The binder, an antibody Fv, covers a largely helical surface on a recombinase from Halochromatium. This surface combines aromatic side chains, a pair of basic residues and an exposed loop bearing methionine and tryptophan, with the end of the chain nearby. All structures and binding effects described here are computed predictions, and none has been measured.

Target sequence: MMLGPEQLSPEQIEKDNERLLSAFEQWLGDAGLSEATVDRHVTNISFFLEHFLQYYDAVDARNGAEYVAEFLGDWFIRKAMWSSEASIKGNAASLKKFYAFLAERGEVEQQVVKDLNQTIKAGMPLWLESMRRYMDLDEDEW

Starting design: VH: QVQLLESGAELARPGASVKLSCKASGYTSEDVTDQWVRQRPGQGLEWIGAIIPDIGFKRYSQKFKGKATLTADTSSSTASMQLSSLASEDSAVYYCARQVRVKDYWGQGTSVTVSS VL: DIQMTQSPSSLSASLGGKVTITCKANQDINVVVAWYQHKPGKGPRLLIYYNDKLVSGISSRFSGSGSGRDYSFSISNLEPEDAATYYCLQFDGQTYTFGGGTKLEIK

Residues are numbered sequentially along each chain, not by an antibody scheme. The prefixes H: and L: mark the binder's heavy and light chains, and unprefixed residues belong to the target. Each step makes a replacement in the parent, the best design so far.

## Step 1: H:Arg101

Lysine goes in place of H:Arg101, a CDR-H3 residue lying against Tyr134 and Leu137. The variant is predicted to be about as good a binder as the parent, which stays unchanged. Lysine keeps both contacts and reaches Trp142, while a hydrogen bond from L:Ser56 to Asp138 disappears. In this setting, either long, positively charged side chain seems to serve.

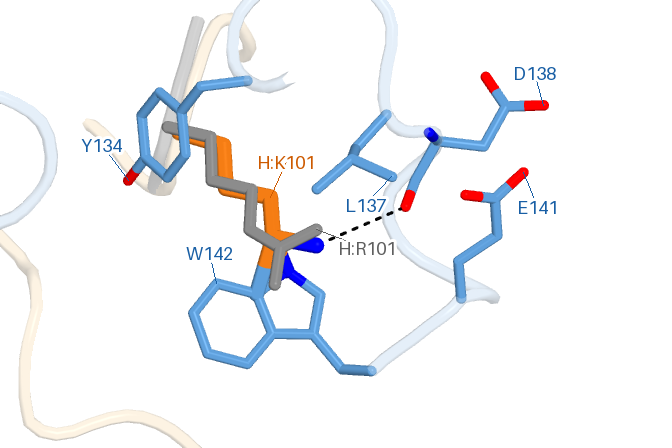
Lysine in place of H:Arg101 near Tyr134, Leu137 and Trp142, with the old side chain gray, the new one orange and the target's residues blue. Throughout, dashed lines are the polar contacts of just the one model drawn; the text follows the consensus of the predictions, so the two can differ.

## Step 2: H:Arg59

In CDR-H2, lysine takes the place of H:Arg59, which only grazes Thr43. The modelled binder holds the target about as tightly as the parent does, so arginine stays. Lysine brushes Thr43 and Trp82. Preserving the charge at so peripheral a position probably leaves little to gain or lose.

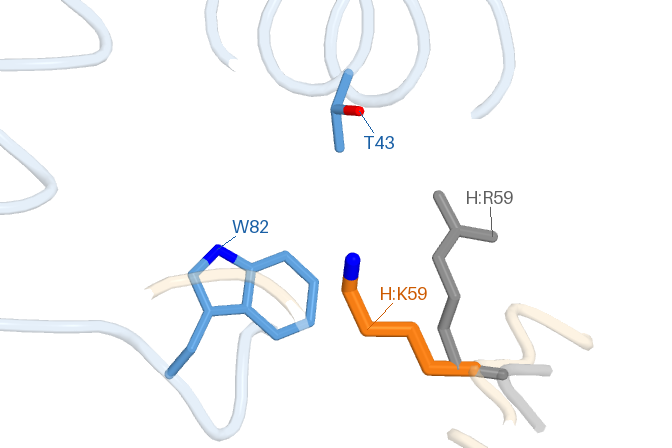
Lysine in place of H:Arg59, with Thr43 and Trp82.

## Step 3: L:Tyr96

Phenylalanine in place of L:Tyr96 removes the hydroxyl from a CDR-L3 ring that rests on Met81. Predicted binding is essentially unchanged, and tyrosine is retained. Phenylalanine rests on Met81 too, suggesting that the ring, a good partner for methionine's sulfur, is what matters in this parent.

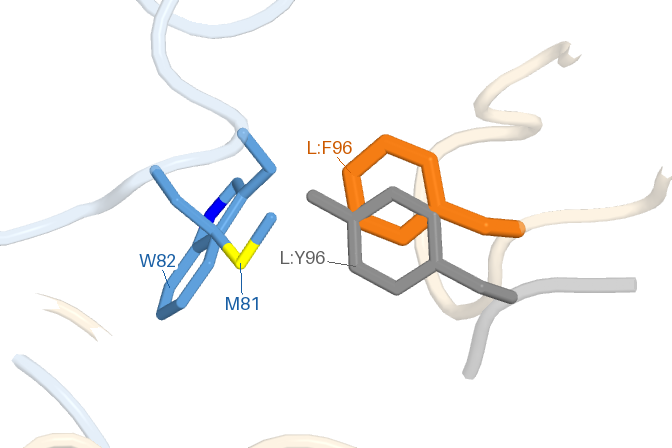
Phenylalanine in place of L:Tyr96, with Met81 and Trp82.

## Step 4: H:Tyr27

Glutamate replaces H:Tyr27, a CDR-H1 residue in contact with the target's terminal Trp142. Variant and parent come out roughly equivalent in computed binding, and the parent stands. Glutamate finds no lasting partner. Elsewhere, H:Asp31 settles against Lys79 and H:Ile52 against Phe47, while L:Ser56 loses its bond to Asp138. The Trp142 contact appears dispensable, perhaps because chain ends are often mobile.

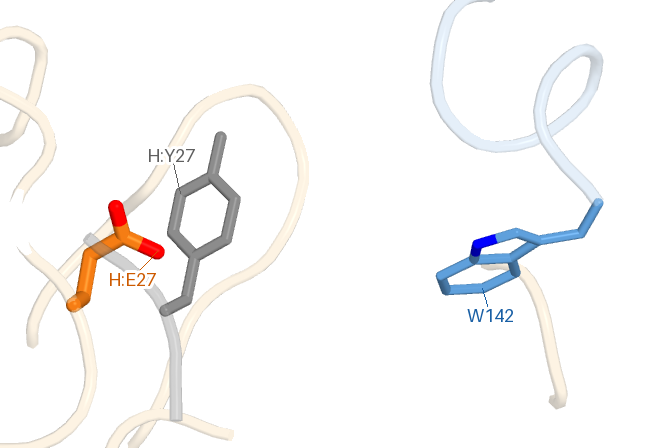
Glutamate in place of H:Tyr27, with Trp142.

## Step 5: H:Asp54

Valine goes in place of H:Asp54 in CDR-H2. The aspartate lies against Tyr55, hydrogen-bonds to it and forms a salt bridge with Lys79. Judged against the parent, the replacement greatly diminishes predicted binding, and it is discarded. The variant has no reliably modelled pose, so its contacts cannot be described. Valine can supply neither a charge nor a side-chain hydrogen bond, and losing both probably removes an anchor.

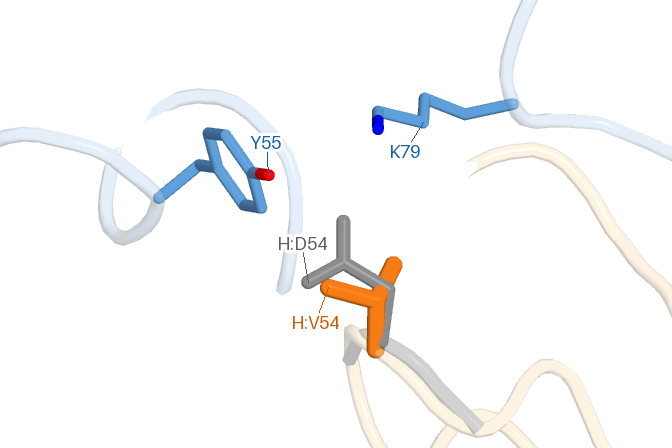
Valine in place of H:Asp54, with Tyr55 and Lys79.

## Step 6: H:Val102

Isoleucine in place of H:Val102 enlarges a CDR-H3 side chain that sits against Met135. This variant is expected to bind about as well as the parent and is not adopted. Despite its extra carbon, isoleucine only skims Met135, and the L:Ser56 bond to Asp138 is again lost. Added hydrophobic bulk seems to offer nothing here.

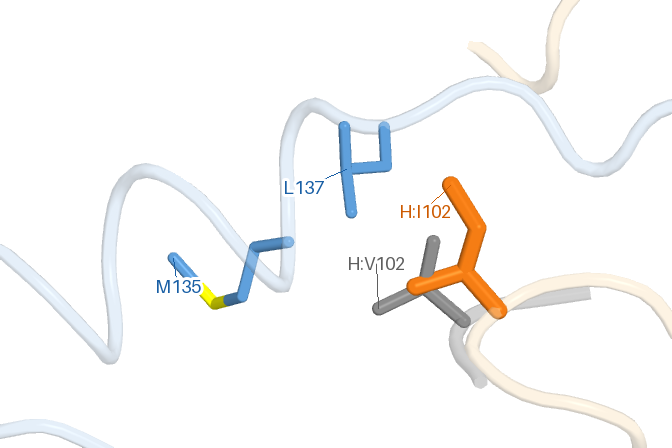
Isoleucine in place of H:Val102, with Met135 and Leu137.

## Step 7: H:Gln99

Methionine replaces H:Gln99, a CDR-H3 neighbor of Met81. The predicted grip on the target is about as tight as the parent's, so glutamine remains. The new side chain also lies against Met81. H:Val100 now meets Trp142 and L:Tyr50 meets Ser84, but L:Gln94 gives up a hydrogen bond to Asp39. Similar length may count for more than polarity at this position.

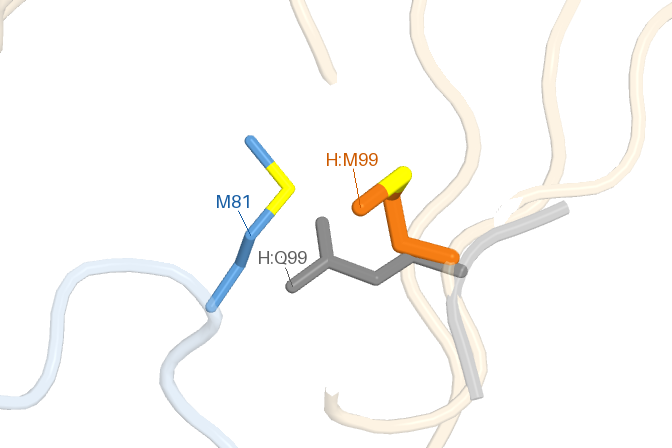
Methionine in place of H:Gln99, with Met81.

## Step 8: H:Gly26

Leucine goes in place of H:Gly26, a CDR-H1 residue with no persistent target contact. Computed binding scarcely changes, and the parent is kept. Leucine does not engage the target either, although L:Tyr50 picks up a contact with Ser84. The position is probably too distant for a larger side chain to help.

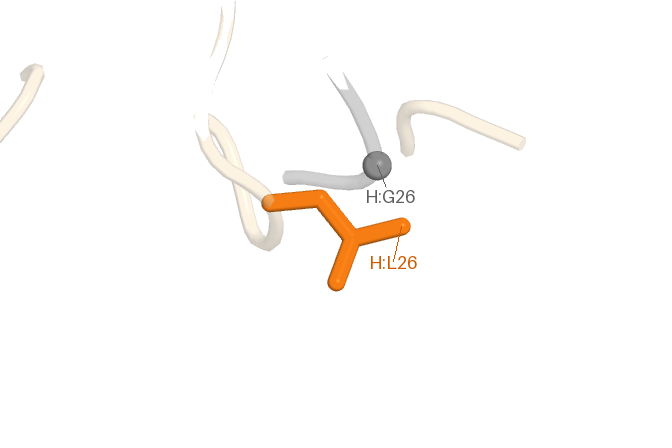
Leucine in place of H:Gly26, with no target residue close enough to be drawn.

## Step 9: H:Ile52

Proline takes the place of H:Ile52, which lightly touches Lys79 and Trp82 from CDR-H2. The variant comes out far worse than the parent in predicted binding and is dropped. Proline makes no stable contact, H:Ile55 leaves His51 and L:Gln94 loses its bond to Asp39, though H:Arg101 gains Trp142.

These shifts hardly explain so large an effect. Proline restricts the backbone and lacks an amide hydrogen, so it may distort the loop that presents H:Asp54, H:Ile55 and H:Phe57.

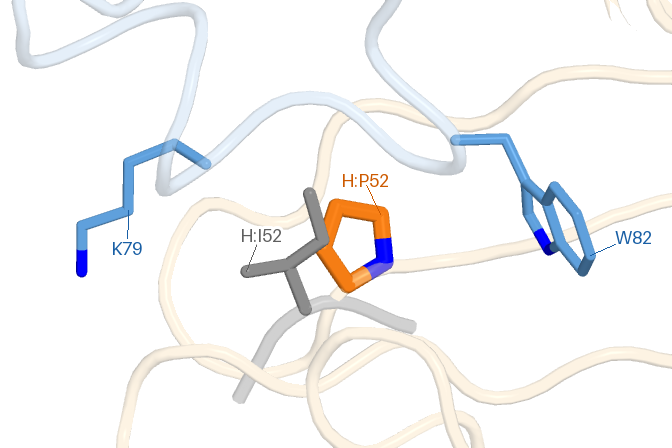
Proline in place of H:Ile52, with Lys79 and Trp82.

## Step 10: H:Val102

Proline goes in place of H:Val102, the CDR-H3 residue against Met135. Relative to the parent, this confers improved predicted binding, and the variant becomes the new parent.

Proline itself only brushes Met135 and Leu137. Its neighbor H:Arg101, however, now hydrogen-bonds to the backbone of Ile77 and Ala80 and lies against Met81. Since isoleucine brought no benefit here, the likely cause is loop shape: proline may hold CDR-H3 so that the arginine reaches the target's carbonyl oxygens.

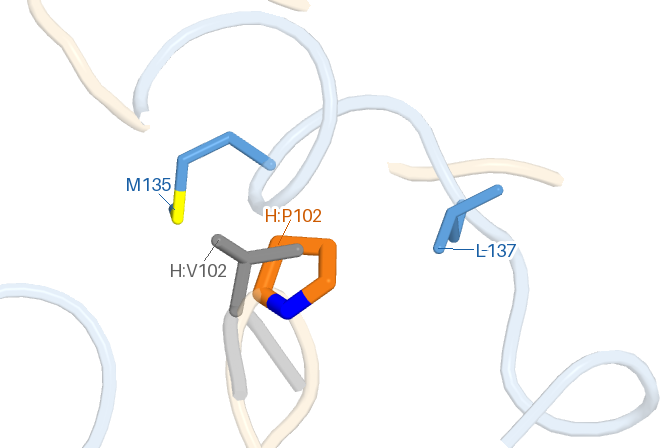
Proline in place of H:Val102, with Met135 and Leu137.

## Step 11: H:Gln35

Tryptophan replaces H:Gln35, a CDR-H1 residue bordering Met81. The variant is predicted to be about as good a binder as the proline-bearing parent and is not carried forward. Tryptophan keeps the Met81 contact and H:Asp31 closes on Lys79, but H:Arg101 loses a hydrogen bond that it makes to the Ser83 backbone in this parent. The site apparently accommodates a large ring without rewarding it.

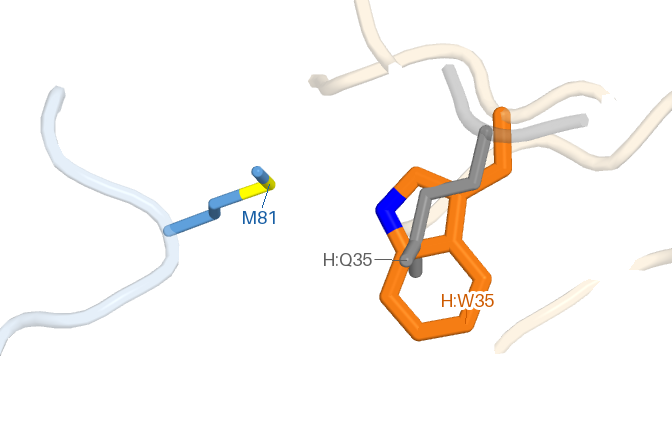
Tryptophan in place of H:Gln35, with Met81.

## Step 12: L:Asp92

In CDR-L3, tyrosine goes in place of L:Asp92, which makes only glancing contact with Arg40. The modelled binder now holds the target more tightly than the parent does, and the replacement is kept.

Tyrosine lightly touches Arg40, Trp82 and Ala86. L:Gln94 comes to rest on Trp82, H:Asp31 shifts its close contact from Arg78 to Lys79, and H:Arg101 trades its Met135 contact and Ser83 backbone bond for a hydrogen bond to Tyr134. No single contact accounts for the gain, but a ring may suit the edge of Trp82 better than a carboxylate does.

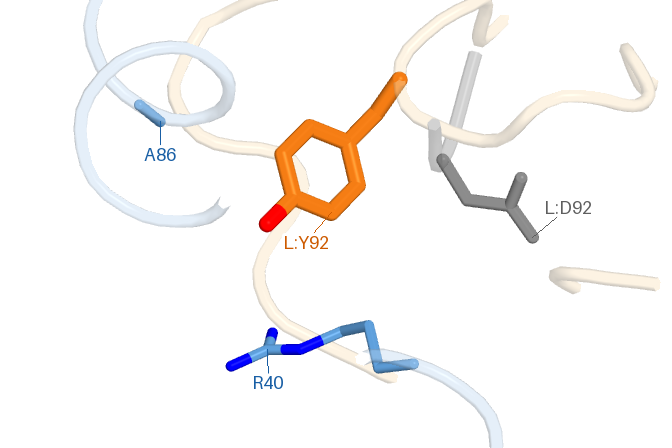
Tyrosine in place of L:Asp92, with Arg40 and Ala86, the old binder being laid onto the new pose.

## Step 13: L:Phe91

Serine replaces the adjacent L:Phe91, which in this parent just grazes Met81 and Trp82. Predicted binding improves, and the variant becomes the parent.

Serine touches the same residues just as lightly. The framework residue H:Trp47 now reaches Met81, and H:Arg101 recovers Met135 and the Ser83 backbone while releasing Tyr134. H:Lys103 loses contact with Glu139. Removing a bulky, poorly engaged ring may let the Met81 loop settle better between the two chains.

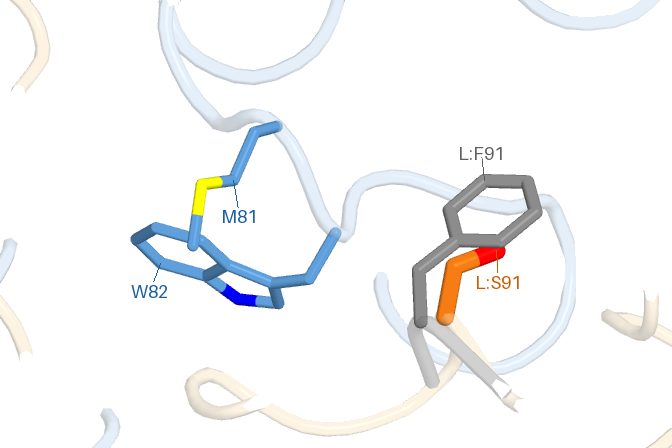
Serine in place of L:Phe91, with Met81 and Trp82.

## Step 14: H:Tyr27

Tryptophan goes in place of H:Tyr27, which by now has no lasting contact with the target. Variant and parent are about equivalent in computed binding, so tyrosine stays. Tryptophan lies against Glu141 and Trp142, while L:Tyr50 leaves Met135 and hydrogen-bonds to Glu85, including its backbone. Together with the glutamate result, this suggests that contact with the target's tail contributes little.

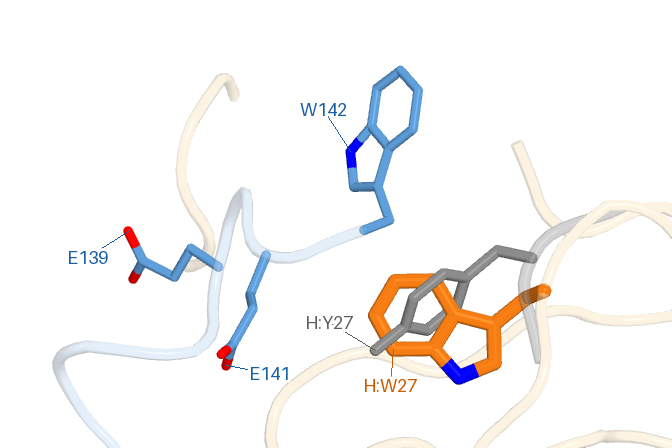
Tryptophan in place of H:Tyr27, with Glu139, Glu141 and Trp142.

## Step 15: H:Asp31

Phenylalanine replaces H:Asp31, a CDR-H1 residue that lies against Arg78 and forms salt bridges with both Arg78 and Lys79. Judged against the parent, it diminishes predicted binding and is rejected. The ring still lies against Arg78, and H:Ile52 and H:Ile55 gain contacts with Met81 and Lys79, respectively. These apparently cannot make up for the lost charge pairing.

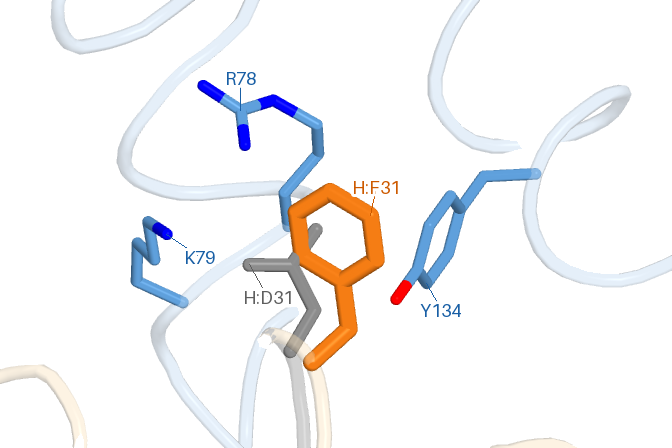
Phenylalanine in place of H:Asp31, with Arg78, Lys79 and Tyr134.

## The resulting design

The best design is the one from step 13, with proline in place of H:Val102, tyrosine in place of L:Asp92 and serine in place of L:Phe91. It is predicted to bind far better than the starting design, and its interface is modelled with confidence.

Final design: VH: QVQLLESGAELARPGASVKLSCKASGYTSEDVTDQWVRQRPGQGLEWIGAIIPDIGFKRYSQKFKGKATLTADTSSSTASMQLSSLASEDSAVYYCARQVRPKDYWGQGTSVTVSS VL: DIQMTQSPSSLSASLGGKVTITCKANQDINVVVAWYQHKPGKGPRLLIYYNDKLVSGISSRFSGSGSGRDYSFSISNLEPEDAATYYCLQSYGQTYTFGGGTKLEIK

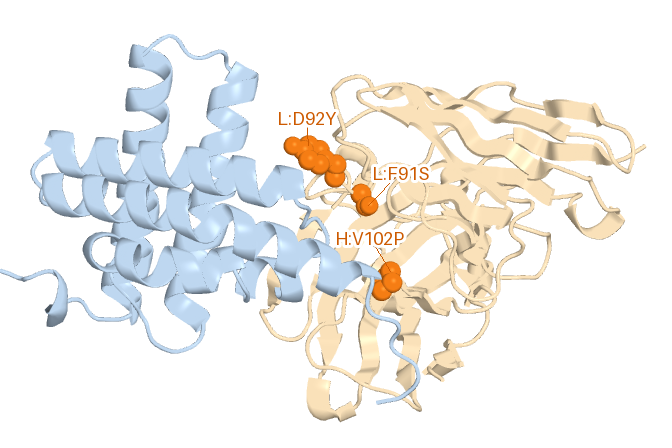
The whole final complex, with the target pale blue, the binder pale orange and the side chains that differ from the start shown as orange spheres.

## What this target asks of a binder

The predictions favor carboxylates facing the target's basic pair: H:Asp31 for Arg78 and Lys79, and H:Asp54 for Lys79 and Tyr55. Beside them, the hydrophobic H:Ile55 and H:Phe57 cover Phe47, His51, Tyr55, Trp75 and Trp82, although neither was varied.

Met81 is enclosed by H:Thr33, H:Trp47, H:Ala50, H:Arg101 and L:Tyr96. Around it, the models favor a small residue at L:91, with tyrosine at L:92. They also favor proline at H:102, which touches Met135 alongside L:Tyr49 and L:Tyr50. That proline appears to position H:Arg101 for backbone hydrogen bonds to Ile77, Ala80 and Ser83. Lysine was tolerated at H:101 only in a test made before these bonds formed.

The changes to avoid, by these predictions, are hydrophobic replacements of either anchoring aspartate and proline at H:52. Extra bulk at H:26, H:27 or H:35 brings no computed benefit. All three predicted gains come from residues that touch the target only lightly at the step that introduces them, so a replacement here is best judged by how it may position its neighbors as well as by its own contacts.